Mutating a minibinder against Cmr5

The target is the bacterial CRISPR type III-B/RAMP module-associated protein Cmr5: MSPESRKAVARKAAIRRWTRVRFGAAGFGVLRLPGGEAIDAGLAALAGGEETIESLLVSLAAPRLKREGVPIPRELFPNANSRLYRLLGRTSGDMAHARYLAWLRQATSFADACASARLTRGKNA

The starting minibinder has 66 residues: SYEEKIKEIKKLKKKVEELKKEVEKLEKKYAKAGSDKHKIAMQIMDLMNKINRIELAINKIEEEMQ

Co-folded model of the target and the binder:
Amino acid sequence: MSPESRKAVARKAAIRRWTRVRFGAAGFGVLRLPGGEAIDAGLAALAGGEETIESLLVSLAAPRLKREGVPIPRELFPNANSRLYRLLGRTSGDMAHARYLAWLRQATSFADACASARLTRGKNA
Amino acid sequence: SYEEKIKEIKKLKKKVEELKKEVEKLEKKYAKAGSDKHKIAMQIMDLMNKINRIELAINKIEEEMQ
């Protein structure tokens, strides 16, 4: 295993550990939060330095996600909105606009669900 | 001052909520739109970029308060 692969594995493990401590589960998809699987995939892709729909989604929503307690890596993809739109245009053609909006909705729903879950946990603590 | 930073954060959060409401309106228009879907999607993208910049500003102010 290369040094870069070893670093990516370590970053993925750190994200999972942080999520377990903060939210009580190994990933957001396990918590059944709306959009949680997409955020899990995006964080894993960011940890590996891979530009994907999900890693661009996390990059463009990073300020809000960070405020909700999501362990956001320091290095993000710049111009993520434009990159995501361009990626979807290459893979979806005429559906690019609809797919872009659907992805934004997933990130927004996830962030809102995180905020709600935090209020419930704070109330019970 | 600390009080000024709290006031600014409240102002920025209120602006974010107003922009989120505008996005909701545009999403409803998008669902009903025919040939205008492209324009509406671009408007939503622009609003999301603006929200993102405001969220970044809030985070920076909160970091300065710690």
């Amino acid at each position: 295993m290369s040094p870069e692969s070893r670093k990516a594995v370590a970053r993925k493990a750190a994200i999972r550990r942080w999520t377990r401590v903060r939210f009580g589960a190994a990933g957001f998809g396990v918590l059944r939060l709306p959009g949680g699987e997409a955020i899990d995939a995006g964080l894993a892709a960011l940890a590996g330095g891979e530009e994907t729909i999900e890693s661009l989604l996390v990059s463009l929503a990073a300020p809000r996600l960070k405020r909700e307690g999501v362990p956001i890596p320091r290095e993000l993809f710049p111009n993520a909105n434009s990159r995501l739109y361009r990626l979807l245009g290459r893979t979806s053609g005429d559906m690019a606009h609809a797919r872009y909006l659907a992805w934004l909705r997933q990130a927004t729903s996830f962030a809102d669900a995180c905020a709600s879950a935090r209020l419930t946990r704070g109330k019970n603590a | 001052s600390y009080e000024e930073k709290i006031k600014e954060i409240k102002k920025l959060k209120k602006k974010v909520e107003e922009l989120k409401k505008e996005v909701e309106k545009l999403e409803k228009k998008y669902a009903k739109a025919g040939s205008d879907k492209h324009k509406i999607a671009m408007q939503i993208m622009d609003l999301m970029n603006k929200i993102n910049r405001i969220e970044l500003a809030i985070n920076k102010i909160e970091e300065e308060m710690q």

The site is mostly helical and includes target Leu60, Pro63, Arg67, Asn81, Tyr85, His97 and Tyr100. The binder meets it mainly through its second helix, with support from the first. All structures and binding effects here are computed, and confirming them would take experiments. Each trial mutates the best design so far, called the parent, and is compared with it.

Trial 1. M42L replaces a second-helix methionine that rests against target Tyr85. Predicted binding is essentially unchanged, and the parent stays. The variant has no reliable pose, but leucine may be an adequate hydrophobic substitute.

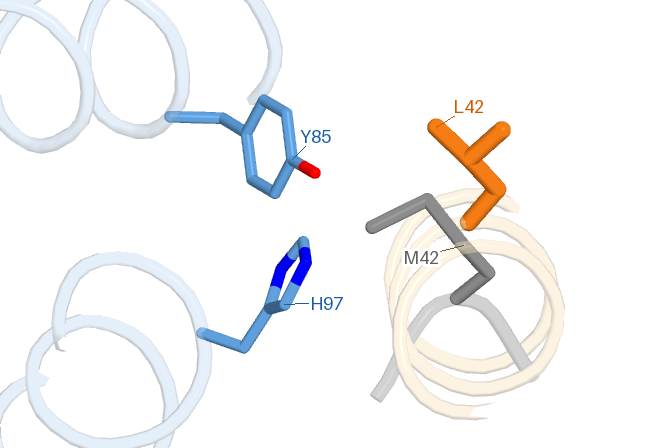
M42L beside target Tyr85 and His97, with the old side chain gray, the new one orange and target residues blue. These views use one predicted model apiece and draw its polar contacts as dashes; some don't hold up in repeat predictions, and the text doesn't count them.

Trial 2. E55W replaces a second-helix glutamate that touches target Pro63 and Arg64 and forms a salt bridge with Arg67. The mutation is predicted to be harmful and is dropped. Its contacts are uncertain; the large indole may fit poorly while also giving up the charge pair.

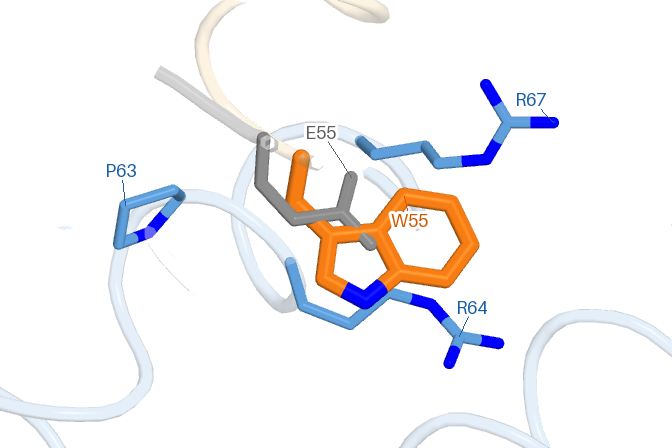
E55W with target Pro63, Arg64 and Arg67.

Trial 3. E55Y puts tyrosine in place of the same salt-bridging glutamate. It is predicted to be harmless, and the parent is retained. Tyr55 lies against target Pro63, Arg64 and Arg67, while Arg67 gains a hydrogen bond with binder Asn59 and a salt bridge with binder Glu62. These may offset the lost pairing.

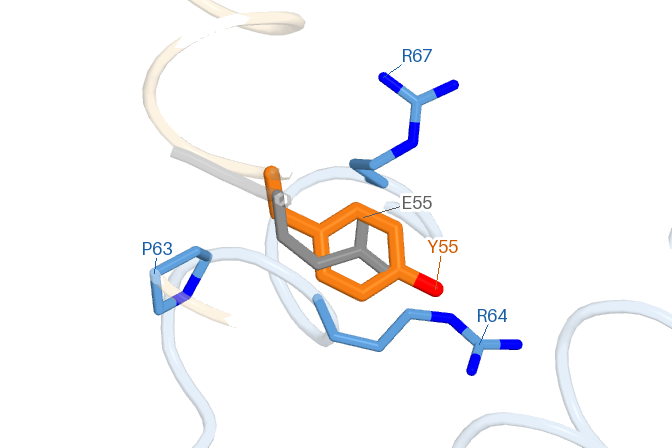
E55Y with target Pro63, Arg64 and Arg67.

Trial 4. Y30M, N52Y and N59D change residues that hydrogen-bond to the target backbone at Ala98, Leu60 and Pro63, respectively. First-helix Tyr30 also touches target Leu101, and second-helix Asn52 touches Pro63. Predicted binding is reduced, and the set is discarded. No dependable pose emerges. Losing the asparagines' hydrogen-bond donors could matter, but the effects are not separated.

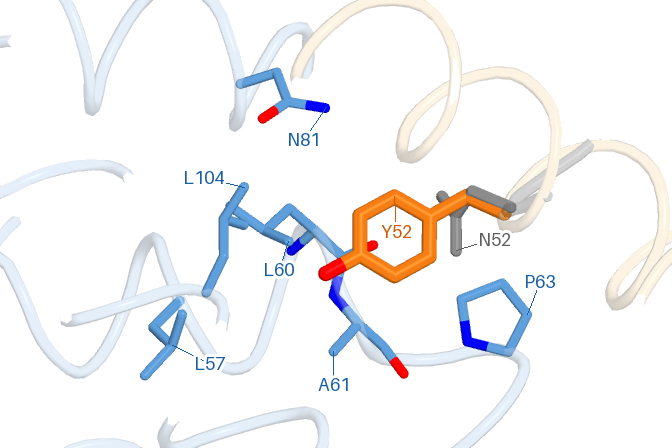
N52Y laid onto the parent's pose, near target Leu60, Pro63, Asn81 and Leu104.

Trial 5. E27W, M42Y and M45F add aromatic rings on both helices. In the parent, Glu27 pairs with target Arg105, Met42 touches Tyr85, and Met45 sits among target Asn81, Tyr85 and Tyr100. The variant is a poorer predicted binder and is not kept. Its placement is uncertain; crowding by rigid rings and the lost salt bridge are both plausible causes.

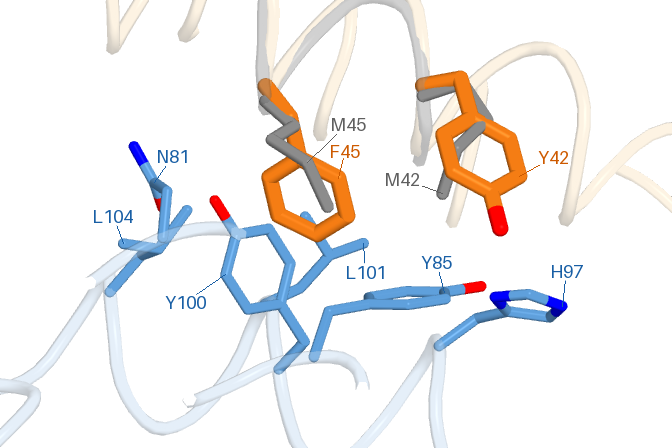
M45F and M42Y laid onto the parent's pose, near target Asn81, Tyr85, His97 and Tyr100.

Trial 6. Y30M alone removes the tyrosine that contacts target Ala98 and Leu101. Predicted binding is improved, and this becomes the parent. Met30 lies against target His97 and Leu101. Binder Glu27 now reaches Leu101, binder Lys37 reaches His97, and binder Ala41 moves from His97 to Tyr85, while binder Met42 and Asn49 lose their packing on Tyr85 and Asn81. A flexible side chain may let the helices settle better in this pose. The loss in trial 4 thus probably involves N52Y, N59D or both.

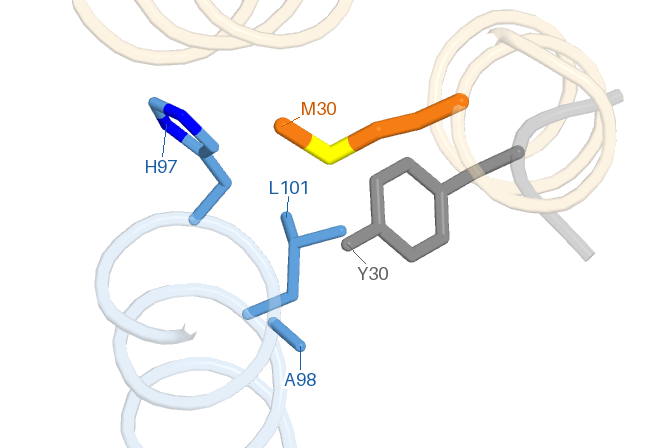
Y30M with target His97, Ala98 and Leu101.

Trial 7. E63N neutralizes a glutamate near the end of the second helix that has no lasting target contact. The result is a large predicted loss, and the parent stands. The variant cannot be placed reliably, and the contacts do not explain the effect.

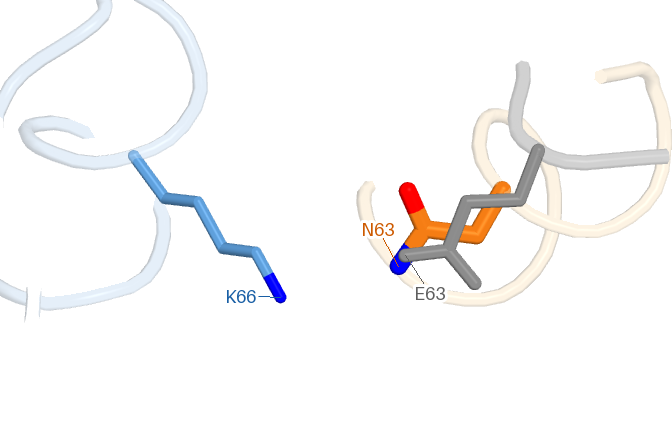
E63N with target Lys66.

Trial 8. I9L, M30Y and D46E combine conservative changes at Ile9 and Asp46, neither in steady contact with the target, with reversal of the methionine on target His97 and Leu101. Predicted binding is reduced, so none is kept. The pose is unresolved. Undoing trial 6 may contribute, though the other mutations could too.

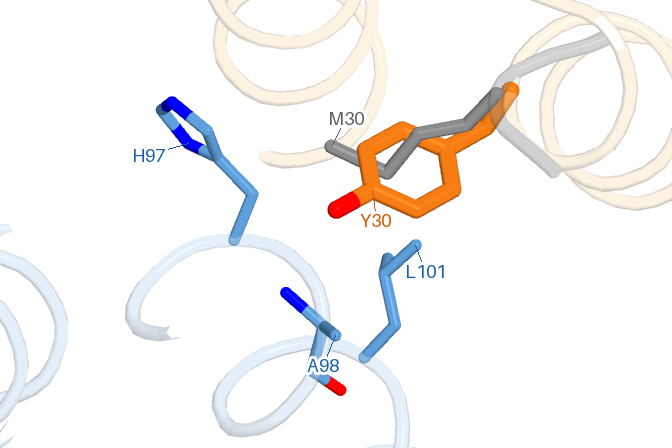
M30Y with target His97, Ala98 and Leu101.

Trial 9. E27L replaces the first-helix glutamate that touches target Leu101 and pairs with Arg105. This is a predicted loss, and the parent stays. New contacts cannot be assigned, but leucine's inability to form the salt bridge is a likely cost.

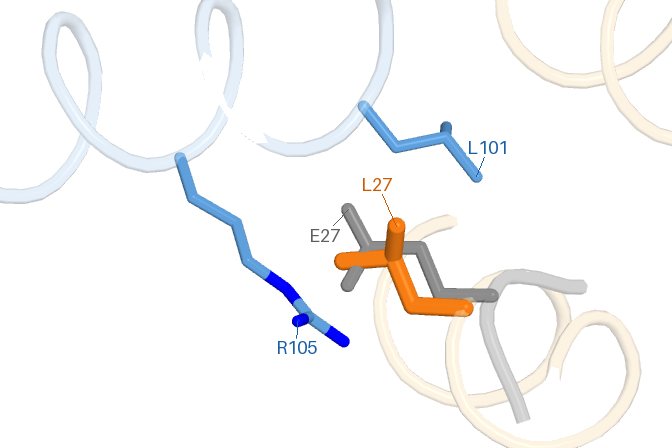
E27L with target Leu101 and Arg105.

Trial 10. M30N, M45D and E55L alter the methionine on target His97 and Leu101, the methionine by target Tyr85 and Tyr100, and the glutamate paired with target Arg67. The variant is a far poorer predicted binder and is dropped. It has no trustworthy pose. Polar groups in hydrophobic contacts and a missing salt bridge could each contribute.

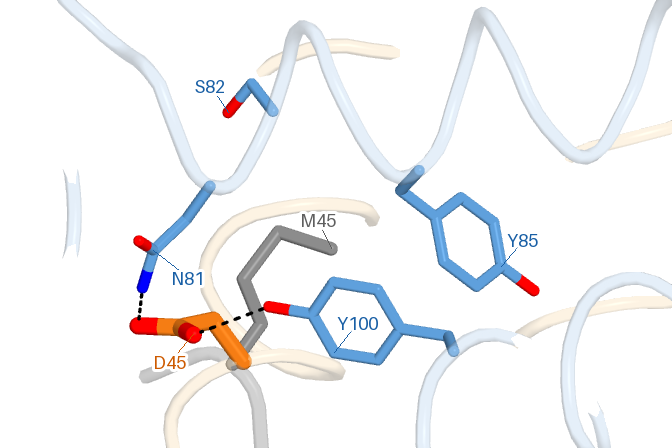
M45D with target Asn81, Ser82, Tyr85 and Tyr100.

Trial 11. E55D shortens the acidic side chain that meets target Pro63, Arg64 and Arg67. The mutation is predicted to be helpful and is carried forward. Asp55 keeps the same packing and salt bridge, so the contacts alone do not explain the gain. A shorter chain may give up less freedom on binding.

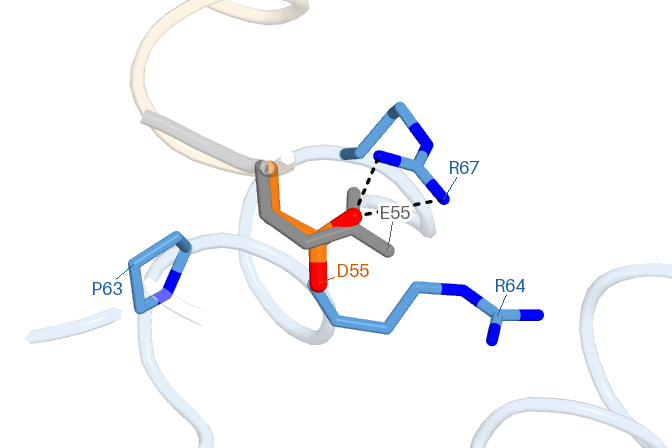
E55D with target Pro63, Arg64 and Arg67.

Trial 12. M30Y, D46E and M48K come together. In the parent, Met30 touches target His97 and Leu101; on the second helix, Asp46 has no steady partner and Met48 rests on target Leu104. Predicted binding is greatly improved, making this the new parent. The pose shifts: Lys48 lies against target Asn81 and hydrogen-bonds to Tyr100, Glu46 bonds to target Ser82, and Tyr30 touches His97. Binder Asn49 gains contact with target Asn79 and bonds to the backbone of Asn81 and Ser82. Binder Glu27 leaves Leu101 and Arg105, and binder Lys20 escapes the like charge of target Arg64. The new polar network probably outweighs the lost contacts. Comparison with trial 8 points toward M48K, but that variant also carries I9L, so no mutation is isolated.

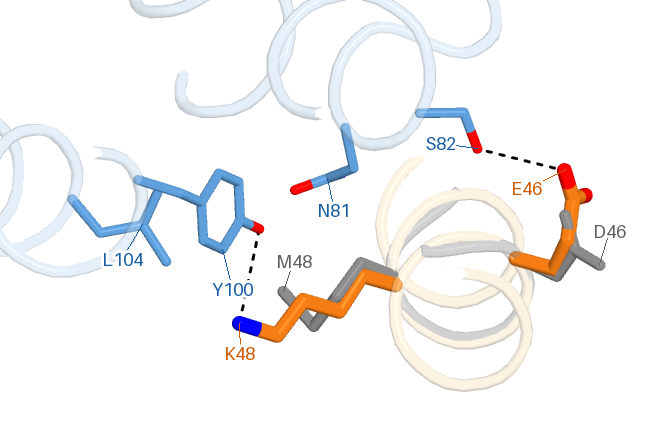
M48K and D46E near target Asn81, Ser82, Tyr100 and Leu104, with the old binder laid onto the new pose.

Trial 13. Y30Q, D55V and I58Q change the tyrosine on target His97, the aspartate that now touches only Pro63, and a second-helix isoleucine that grazes target Arg67. The set is predicted to be very harmful and is discarded. With no clear pose, the missing ring and the lost negative charge are only candidate explanations.

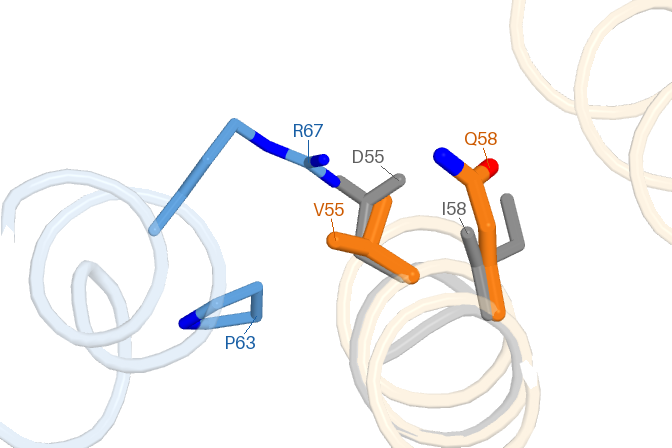
D55V and I58Q laid onto the parent's pose, near target Pro63 and Arg67.

Trial 14. L56T puts a smaller, polar residue where a second-helix leucine meets target Pro63 and Leu76. Predicted binding is about the same, and the parent keeps leucine. Thr56 only brushes Pro63, binder Asn59 shifts its packing from Pro63 to Arg67, and binder Asn49 loses its bond to the Ser82 backbone. The leucine's packing appears to add little.

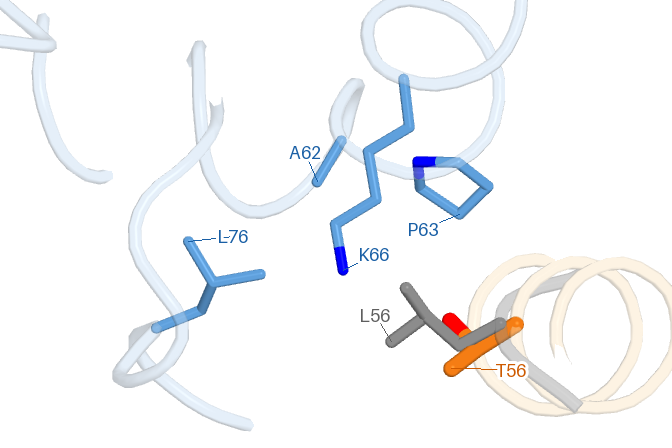
L56T with target Ala62, Pro63, Lys66 and Leu76.

Trial 15. N52D swaps amide for carboxylate at a residue that touches target Leu60 and Pro63 and bonds to the Leu60 backbone. Predicted binding is sharply reduced, and the mutation is dropped. Asp52 bonds to target Asn81 instead. Binder Lys48 loses its bond to Tyr100, Asn49 its bond to the Ser82 backbone, and Leu56 its contact with Leu76. Aspartate cannot donate a hydrogen bond to a backbone carbonyl, which likely unsettles the surrounding interface.

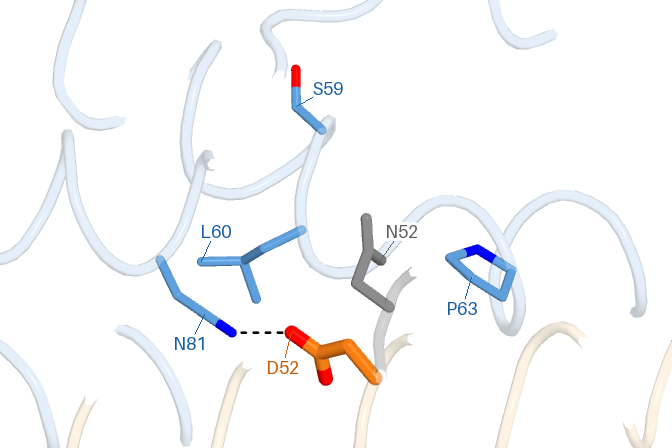
N52D with target Ser59, Leu60, Pro63 and Asn81.

Trial 16. A41D, K48Y and D55N alter second-helix residues that contact target Tyr85, Asn81 with Tyr100, and Pro63, respectively. A large predicted loss follows, and the parent is retained. The pose is uncertain. A charge pressed against Tyr85, a bulky ring replacing lysine or a neutralized aspartate might each be responsible.

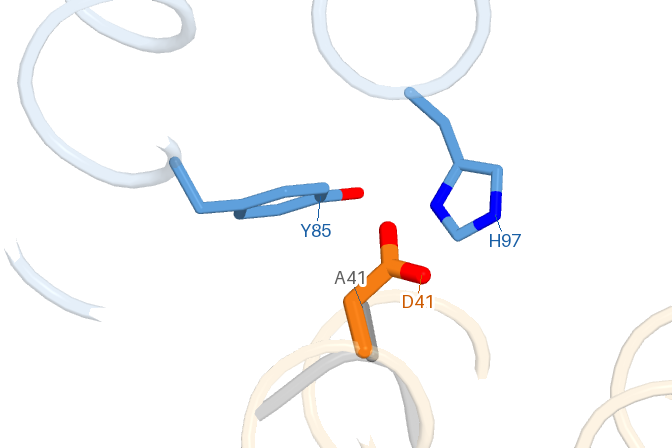
A41D laid onto the parent's pose, near target Tyr85 and His97.

The best design comes from trial 12 and is a far better predicted binder than the start. It carries D46E, M48K and E55D, with Tyr30 restored: SYEEKIKEIKKLKKKVEELKKEVEKLEKKYAKAGSDKHKIAMQIMELKNKINRIDLAINKIEEEMQ

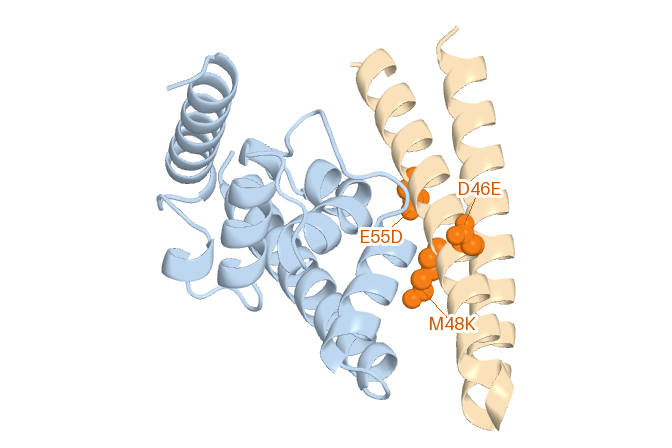
The whole final complex, with the target pale blue, the binder pale orange and the side chains changed by D46E, M48K and E55D as orange spheres.

The predictions favor a binder whose second helix combines hydrophobic packing with well-placed hydrogen bonds. Small Ala41 and flexible Met42 and Met45 cover target Tyr85, with Met45 also reaching Tyr100. Binder Glu46, Lys48, Asn49 and Arg53 supply polar partners for target Asn79, Asn81, Ser82 and Tyr100. Position 52 favors an amide that can donate to the target Leu60 backbone. Near target Pro63, short, acidic Asp55 is preferred, while binder Asn59 and Glu62 engage Arg67. On the first helix, Glu27 and Tyr30 hold target His97, although the best residue at position 30 may depend on the pose.

Leucine at binder position 42, tyrosine at 55 and threonine at 56 appear tolerated in the parents tested. The predictions disfavor aspartate at 52, tryptophan at 55, leucine at 27 and, for unclear reasons, asparagine at 63. Acids or extra aromatic rings facing target Tyr85 also look risky, though that evidence comes only from combined mutations.